Tuning a nanobody against a bacterial endoribonuclease L-PSP

The target, endoribonuclease L-PSP: MRIGIISENYFYSEEDGMTQIQRIDTNARLAEAVIYQGVVYFAGQVPETSVEQNTYEQTKEVLTLIDKLLEKIHSHKRRILNAQIFLANMQDYTLMNQAWDEWVDVQNPPARATVEAKLADPRWKVEIVITAAV

The starting binder, a 120-residue nanobody: EVQLVESGGGLVQPGGSLRLSCAASGFTFSDYDMAWFRQAPGKEREFVAESYKSGSTLYGASVVGRFTMSRDDSKNTVYLQMNSLRAEDTAVYYCAAISSSGSRSYVDYWGQGTLVTVSS

Modelled complex:
């Protein structure tokens, strides 16, 4: 008798862990990280202590903050999927890239976009938004 | 002397529940992230859950929705409530204390482990 194709498992999918949303370090306005379906979405990262320094130094700090966030959720920069870079001034593209090129995993570079934008604090010269695999 | 002492492991049927405890001593409990890891025979150690000192909790994809981690700072203890247990949850479960320092991605202290067996 050939019934083996008909299985109730065809109508069932194992989505419980994949449909869960995990939110890390929330306040009333945002979460520092949100995880869904194996992807982490981080809040935009901006300089904290280097706000009076140039775009190279600010980018170095932002990339360090990104490394710390990745480590905290048990990931790594080799697993970054997308990086959206916002520059306050596009003339700083080379300075941002100097910091980026010193930091990036050349074997596993992310998809990347860089655009100019007025940032929420006039001292910020760079903001970077990261998604990564978890 | 730092100690992490796990308890609550045992034998349980599939679909059952267990609650693990880890009592901590010898360090300032509120300064550490606390985590559960597990290792099944012949497999690499797997992340299970972490309670950050910020109050957030992260779960591994294989257990999210089924396991709940909590901490009780008044007792220096963390718990892992394991529901809807499956055979693949069979492992030695380890409690861990983790420094939040950016240069320290390693576990600072490990417990001895407690065995959980989910038998069909």
């Amino acid at each position: 008798m050939r019934i083996g194709i008909i299985s109730e498992n065809y109508f069932y999918s194992e989505e419980d862990g994949m449909t869960q949303i995990q939110r890390i370090d929330t306040n009333a306005r945002l979460a520092e990280a949100v995880i869904y379906q194996g992807v982490v979405y981080f809040a935009g990262q901006v300089p904290e202590t280097s706000v009076e320094q140039n775009t190279y130094e600010q980018t170095k700090e932002v990339l360090t903050l990104i490394d710390k966030l990745l480590e905290k959720i048990h990931s790594h920069k080799r697993r970054i999927l997308n990086a959206q870079i916002f520059l306050a001034n596009m003339q700083d593209y080379t300075l941002m890239n100097q910091a980026w090129d010193e930091w990036v995993d050349v074997q596993n570079p992310p998809a990347r976009a860089t655009v100019e934008a007025k940032l929420a604090d006039p001292r910020w010269k760079v903001e970077i938004v990261i998604t990564a695999a978890v | 002397e730092v100690q992490l002492v796990e308890s609550g492991g045992g034998l349980v049927q599939p679909g059952g529940s267990l609650r693990l405890s880890c009592a901590a001593s010898g360090f300032t409990f509120s300064d550490y992230d606390m985590a559960w890891f597990r290792q099944a025979p012949g497999k690499e150690r797997e992340f299970v859950a972490e309670s950050y000192k910020s109050g957030s909790t992260l779960y591994g994809a294989s257990v999210v929705g089924r396991f709940t981690m909590s901490r009780d700072d008044s007792k220096n203890t963390v718990y892992l409530q394991m529901n809807s247990l499956r055979a693949e949850d069979t492992a030695v479960y380890y409690c861990a204390a983790i420094s939040s320092s950016g240069s320290r991605s390693y576990v600072d202290y490990w417990g001895q482990g407690t065995l959980v067996t989910v038998s069909s």

The site on the target has two parts. One runs from Gly17 to Asp25, includes a strand carrying Gln22 and Ile24, and has Ile35 nearby. The other is a helix presenting Thr64, Asp67, Lys68, Glu71, Lys72 and Ile73, followed by His74 in a loop. Numbering is sequential along each chain, with no antibody scheme.

At the start, the binder's CDR2 makes most of the contacts. Its Tyr52 and Leu58 rest against the target's Ile24, while its Ser54 and Ser56 hydrogen-bond to the target's Asp25. CDR3 only grazes the helix. Every structure and binding effect here is computed, and none is measured. Each mutant is made from the current lead, the best design so far, and compared with it.

What does L58F do in CDR2?

Prediction: a large loss. The binder's Leu58 lies against the target's Ile24 and Ile73, and with phenylalanine there the mutant cannot be placed reliably. Both side chains are hydrophobic, so the trouble is probably shape: a flat, rigid ring may not fit where a branched chain does.

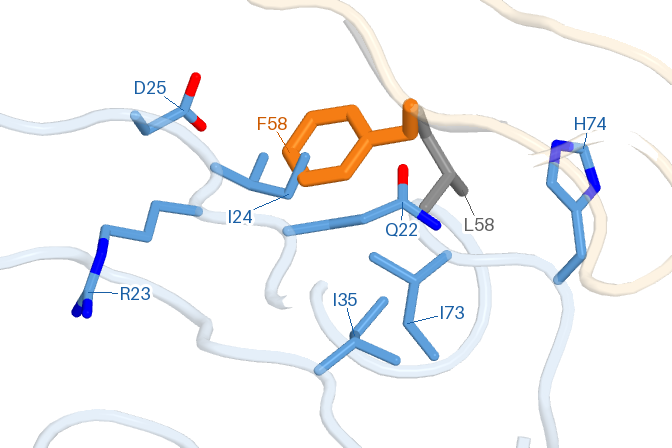
L58F laid onto the earlier pose near the target's Ile24 and Ile73, with the old side chain gray, the new one orange and target residues blue. Here and below, any dashes link polar atoms that lie close in one sampled model; the text counts only contacts that most of the models share.

How does S54D/G102R fare?

Prediction: a large loss, with no dependable binding position. The binder's Ser54 hydrogen-bonds to the target's Asp25, and an aspartate would set like charges together. In CDR3, Gly102 only brushes the target's Glu71, and arginine would add bulk and positive charge near Lys68 and Lys72. Either could be responsible.

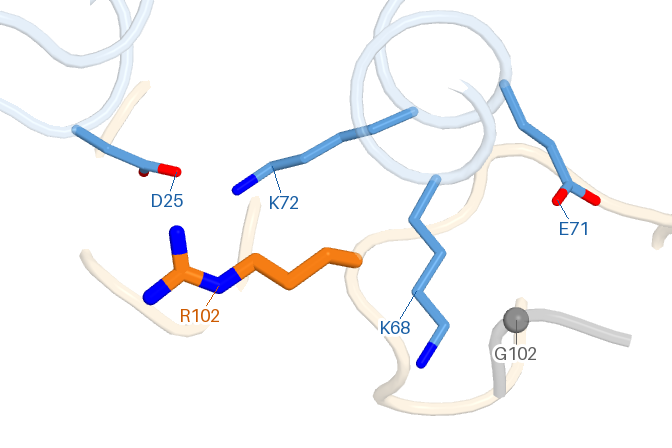
G102R laid onto the earlier pose, with the target's Lys68, Glu71 and Lys72.

What about Y52F/S105K, with one mutation in CDR2 and one in CDR3?

Prediction: a gain, and this mutant becomes the current lead. Phe52 keeps tyrosine's contact with the target's Ile24 and Lys72 but gives up the hydrogen bond to the Lys72 backbone. Where Ser105 hardly reached the target's Glu71, Lys105 bonds to it through its own backbone, lies against Glu71 and Lys72, and bonds to the Lys72 backbone. The binder's Ser56 and Ser103 also settle against the target's Asp25 and Asp67, respectively. CDR3 is more engaged, though neither mutation can be credited alone.

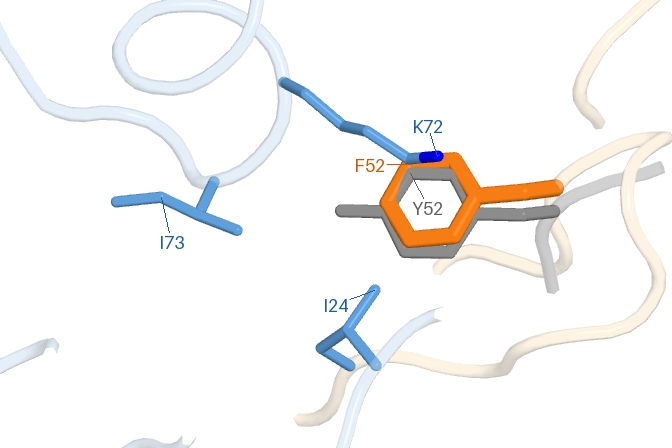
Y52F beside the target's Ile24, Lys72 and Ile73.

What happens with two tryptophans, L58W/R104W?

Prediction: the pair brings a large loss, and the modelled placement is uncertain. The binder's Arg104 had only a glancing contact with the target's Glu71, whereas Leu58 sat against Ile24 and Ile73. After L58F, the ring at 58 is the likelier culprit.

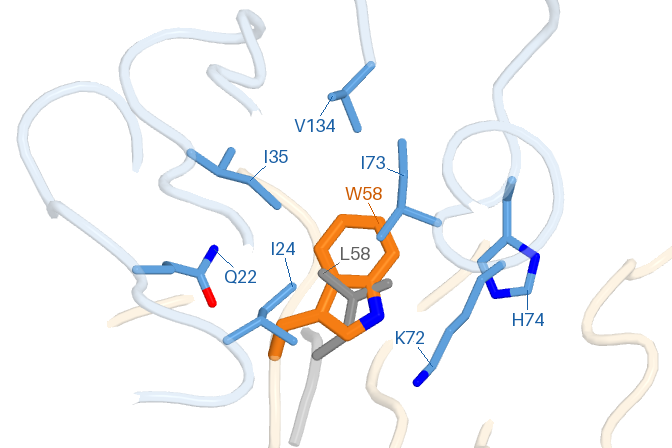
L58W among the target's Ile24, Ile35, Ile73 and His74.

How does the lead respond to Y59Q/G102Y?

Prediction: a large loss, leaving no trustworthy arrangement. The binder's Tyr59 leans on the target's Gln22 and bonds to it through its backbone, while Gly102 skims the target's Lys68. Glutamine could keep a backbone bond but lacks the ring's broad face, and tyrosine at 102 may crowd the helix.

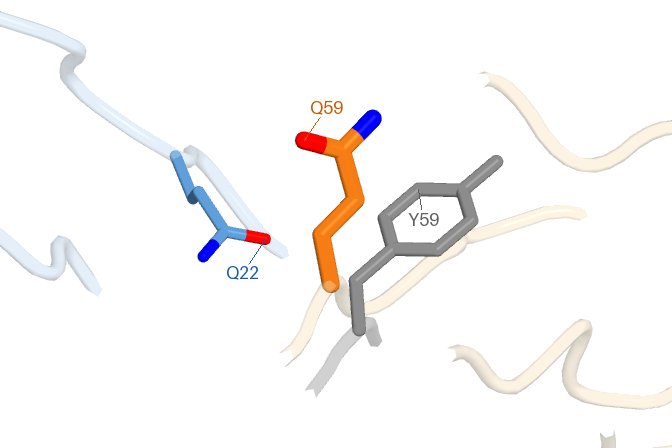
Y59Q next to the target's Gln22.

What comes of S103G/R104W in CDR3?

Prediction: a gain, so both mutations are carried forward. The nanobody repositions, and Trp104 spreads across the target's Asp67, Lys68 and Glu71, where arginine scarcely made contact. A broad ring can cover the carbon stems of such charged side chains. Gly103 gives up most of serine's contact with Asp67 and Lys68, and the binder's Ser56 eases away from the target's Asp25, but the Gly102 backbone gains a hydrogen bond to Lys68. Glycine's flexibility may help the ring settle, though the credit belongs to the pair.

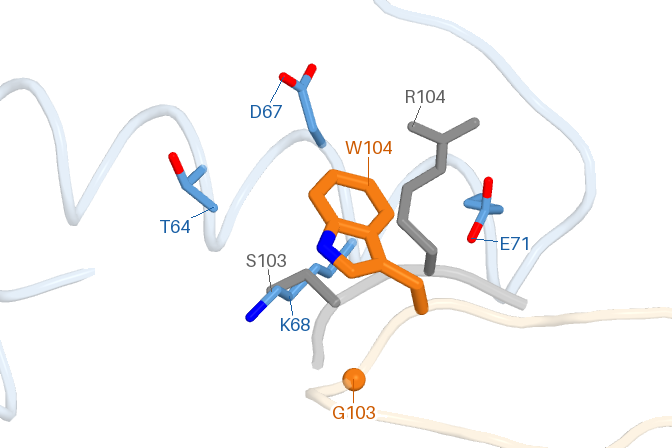
S103G/R104W by the target's Asp67, Lys68 and Glu71, with the old binder laid onto the new pose.

Where does S56F/L58N leave the design?

Prediction: at a large loss, without a credible pose. The binder's Ser56 touches the target's Ile24 and hydrogen-bonds to both the backbone and side chain of Asp25, which a phenylalanine side chain cannot do. Asn58 also puts a polar amide where leucine met the target's isoleucines. Both could plausibly hurt.

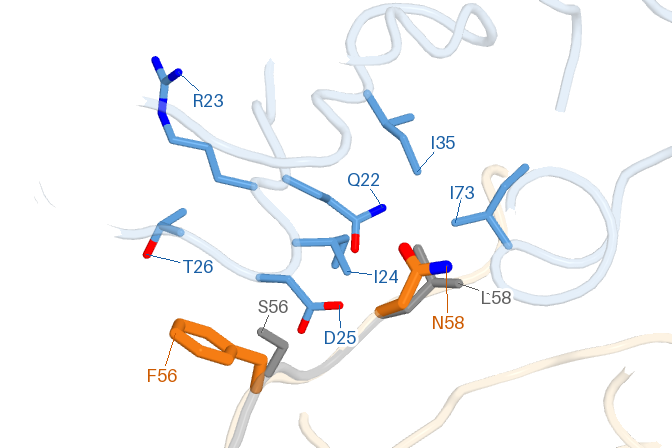
S56F/L58N laid onto the earlier pose, near the target's Ile24, Asp25 and Ile73.

And S56K/K105Y?

Prediction: a large loss. Lysine might seem a natural partner for the target's Asp25, yet Lys56 makes no lasting contact. The binder moves, its Ser54 loses the bond to Asp25, and its Tyr59 no longer rests on the target's Gln22. Tyr105 keeps the backbone bond to the target's Glu71 and the contact with Lys72, which points toward position 56 as the problem.

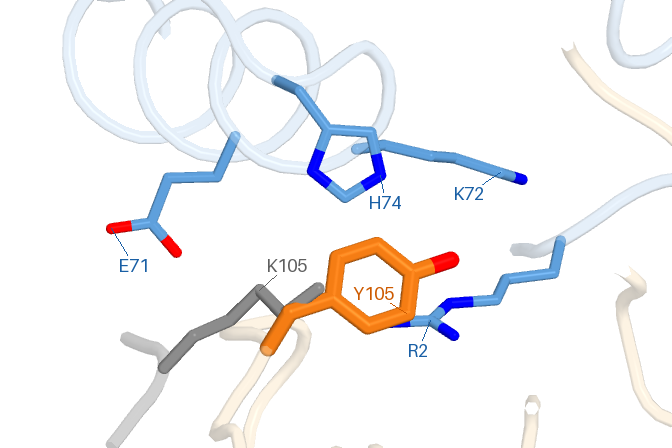
K105Y with the target's Glu71, Lys72 and His74.

What is the effect of L58P?

Prediction: a large loss, and the binder's position becomes doubtful. Proline has less reach than leucine toward the target's Ile24 and Ile73. It also constrains the backbone, perhaps disturbing the neighboring Tyr59 and its bond to the target's Gln22.

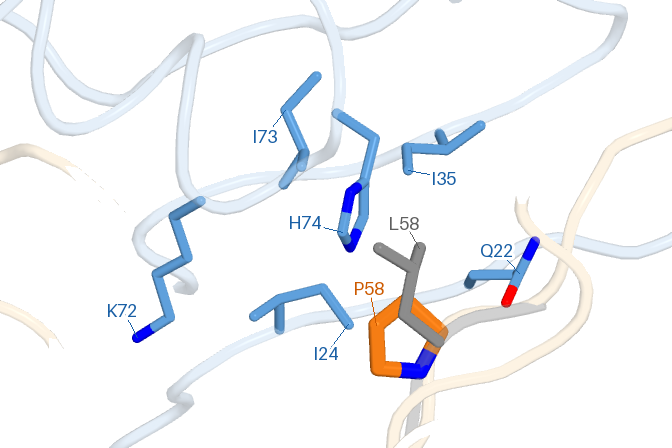
L58P laid onto the earlier pose, by the target's Gln22, Ile24 and Ile73.

How does L58Q/G102A compare?

Prediction: this pair gives a large loss and no reliable model of the complex. Glutamine is close to leucine in size but offers a polar tip to the target's isoleucines. Alanine restricts the backbone at 102, where glycine was hydrogen-bonding to the target's Lys68. Their effects cannot be separated.

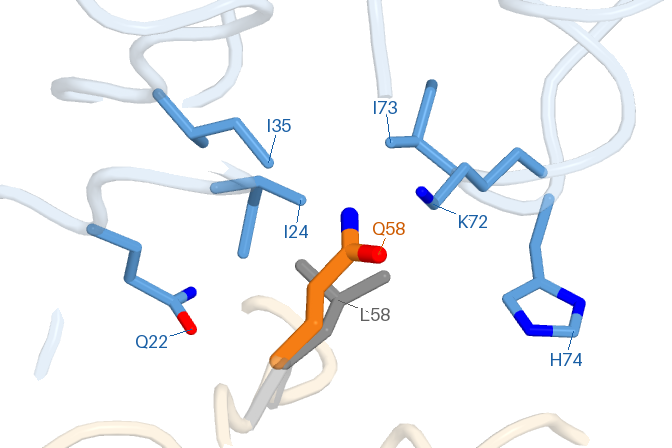
L58Q laid onto the earlier pose, near the target's Ile24, Ile35 and Ile73.

What does S54F/G103T do?

Prediction: a large loss, with the docking left unresolved. Phe54 lacks the hydroxyl that serine offered the target's Asp25. The binder's Gly103 hardly meets the target's Lys68, but a branched threonine could stiffen the loop beside Trp104.

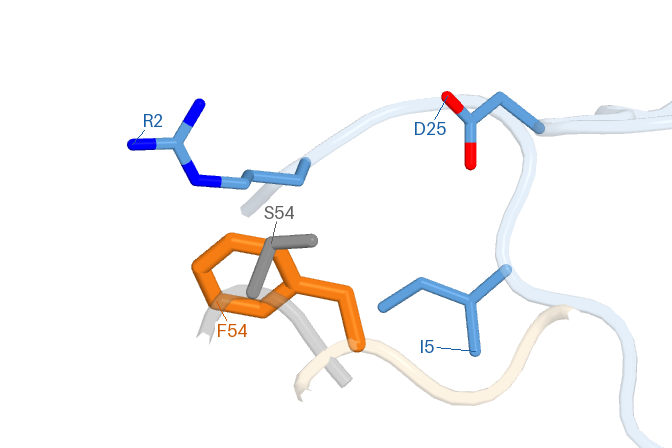
S54F with the target's Arg2, Ile5 and Asp25.

What follows from Y59N/G103F?

Prediction: a large loss. Phe103 reaches the target's Thr64 and Asp67, which glycine did not, but the target's Lys68 loses both its bond from Gly102 and its contact with Trp104. Asn59 keeps the backbone bond to the target's Gln22 without tyrosine's side-chain contact. The new contacts apparently do not repay the lost ones.

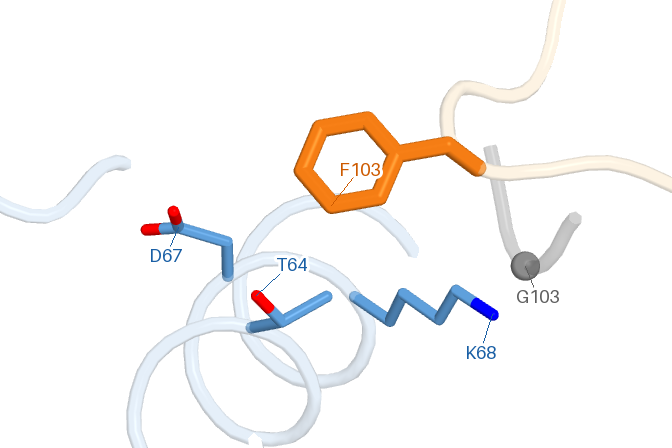
G103F by the target's Thr64, Asp67 and Lys68, with the old binder laid onto the new pose.

How does L58W behave by itself?

Prediction: a large loss, with no convincing placement. The lead already carries Trp104, so this isolates the exchange at 58. Tryptophan seems too bulky for leucine's seat against the target's Ile24 and Ile73.

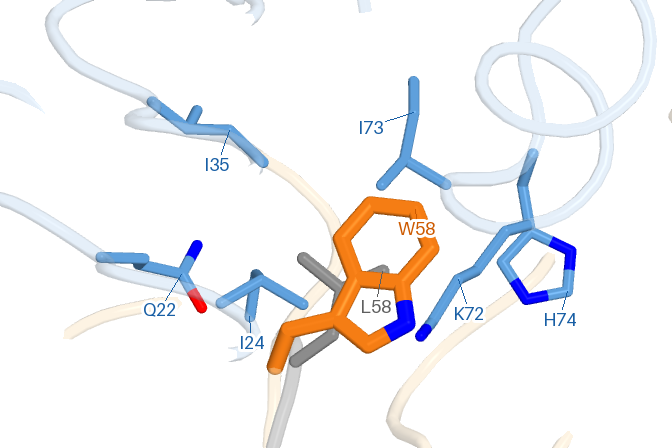
L58W laid onto the earlier pose, among the target's Ile24, Ile35 and Ile73.

What about K105S, which restores the starting residue?

Prediction: a gain, making this the current lead. Ser105 keeps the backbone hydrogen bond to the target's Glu71 and drops lysine's contact with Lys72. The contacts alone do not explain the improvement, though removing a positive charge beside the target's Lys72 may help. In this setting, the lysine that arrived with Y52F is dispensable.

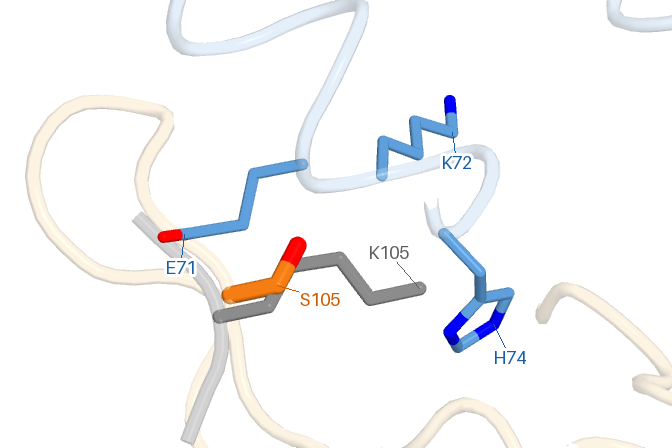
K105S near the target's Glu71, Lys72 and His74.

What does L58W do with serine at 105?

Prediction: a large loss. This time the mutant can be placed, and Trp58 adds the target's Ile35 and His74 to leucine's partners, Ile24 and Ile73. However, the nanobody sits differently: Gly102 loses its bond to the target's Lys68, and Trp104 comes away from Asp67 and Lys68. Making room for the ring appears to cost CDR3 much of its hold on the helix.

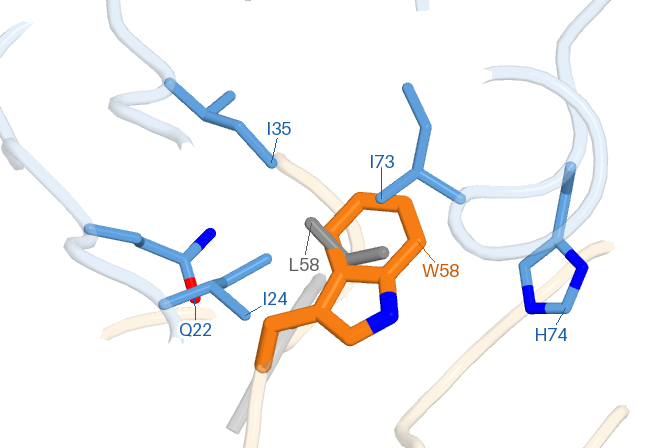
L58W with the target's Ile24, Ile35, Ile73 and His74.

And L58W/Y106S together?

Prediction: a large loss as well. Trp58 reaches the same target residues plus Val134. In CDR3, Ser106 just brushes the target's Glu71, where tyrosine had no stable contact. The binder is again displaced, and its Gly102 loses the bond to the target's Lys68.

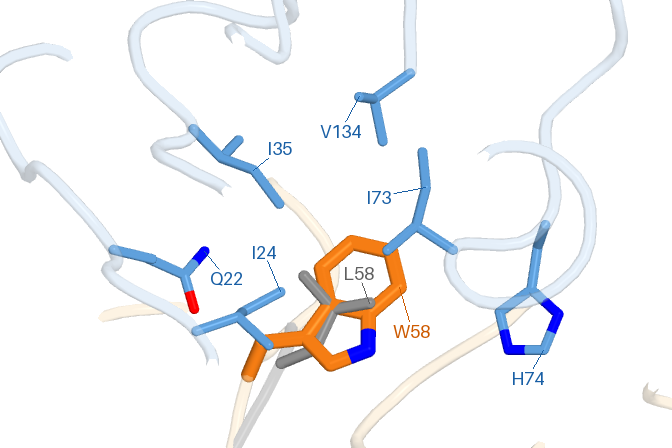
L58W among the target's Ile24, Ile35, Ile73, His74 and Val134.

How does S56T/W104G turn out?

Prediction: a large loss. Thr56 preserves serine's contact with the target's Ile24 and its bond to the Asp25 backbone. Gly104, however, keeps none of tryptophan's contacts with the helix. The binder slides and its Tyr106 meets the target's Glu71 and His74, but the backbone bonds from Gly102 and Ser105 disappear. Removing the ring is the likelier cause, although it is not tested alone.

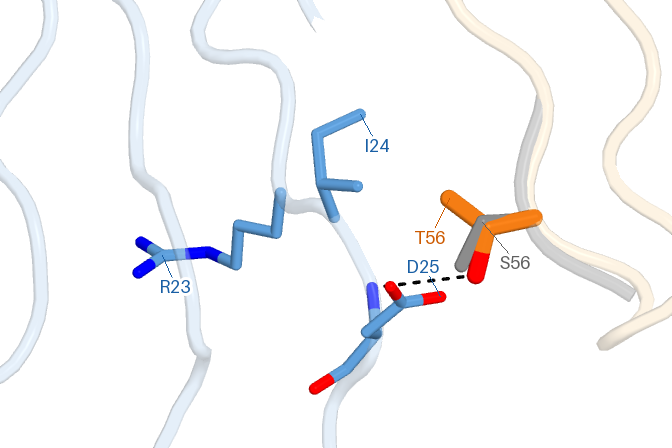
S56T by the target's Arg23, Ile24 and Asp25, with the old binder laid onto the new pose.

The best design overall is Y52F/S103G/R104W, with position 105 back at serine. It shows a large predicted gain over the start, and its interface is modelled with confidence.

Its sequence: EVQLVESGGGLVQPGGSLRLSCAASGFTFSDYDMAWFRQAPGKEREFVAESFKSGSTLYGASVVGRFTMSRDDSKNTVYLQMNSLRAEDTAVYYCAAISSSGGWSYVDYWGQGTLVTVSS

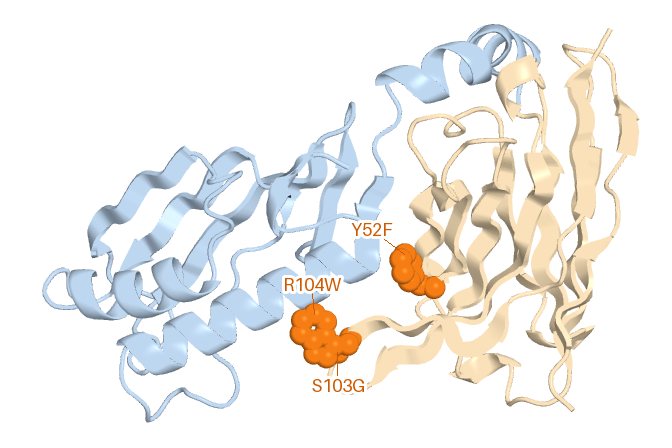
The final complex, with the target pale blue, the binder pale orange and side chains that differ from the start as orange spheres.

So what does this target want? In CDR2, the predictions favor leucine at 58 against the target's Ile24 and Ile73, an aromatic ring at 52 against Ile24 and Lys72, small hydroxyl-bearing residues at 54 and 56 by Asp25, and tyrosine at 59 along Gln22. The binder's Phe47 and Glu50 meet the target's His74, and its Val64 lies against Gly17, Gln20 and Gln22, though these positions are never varied.

In CDR3, the predictions favor tryptophan at 104 across the target's Asp67, Lys68 and Glu71, with glycines at 102 and 103 and serine at 105. That arrangement lets the loop's backbone hydrogen-bond to Lys68 and Glu71.

The clearest predicted penalty comes from replacing Leu58, where phenylalanine, tryptophan and proline each cause a large loss alone. Polar residues at 58, bulky or charged ones at 54 and 56, smaller ones at 59 and 104, and larger ones at 102 and 103 also look worth avoiding, though that evidence comes from paired mutations. In these models, extra contacts do not pay when they come at the expense of CDR3's hold on the helix.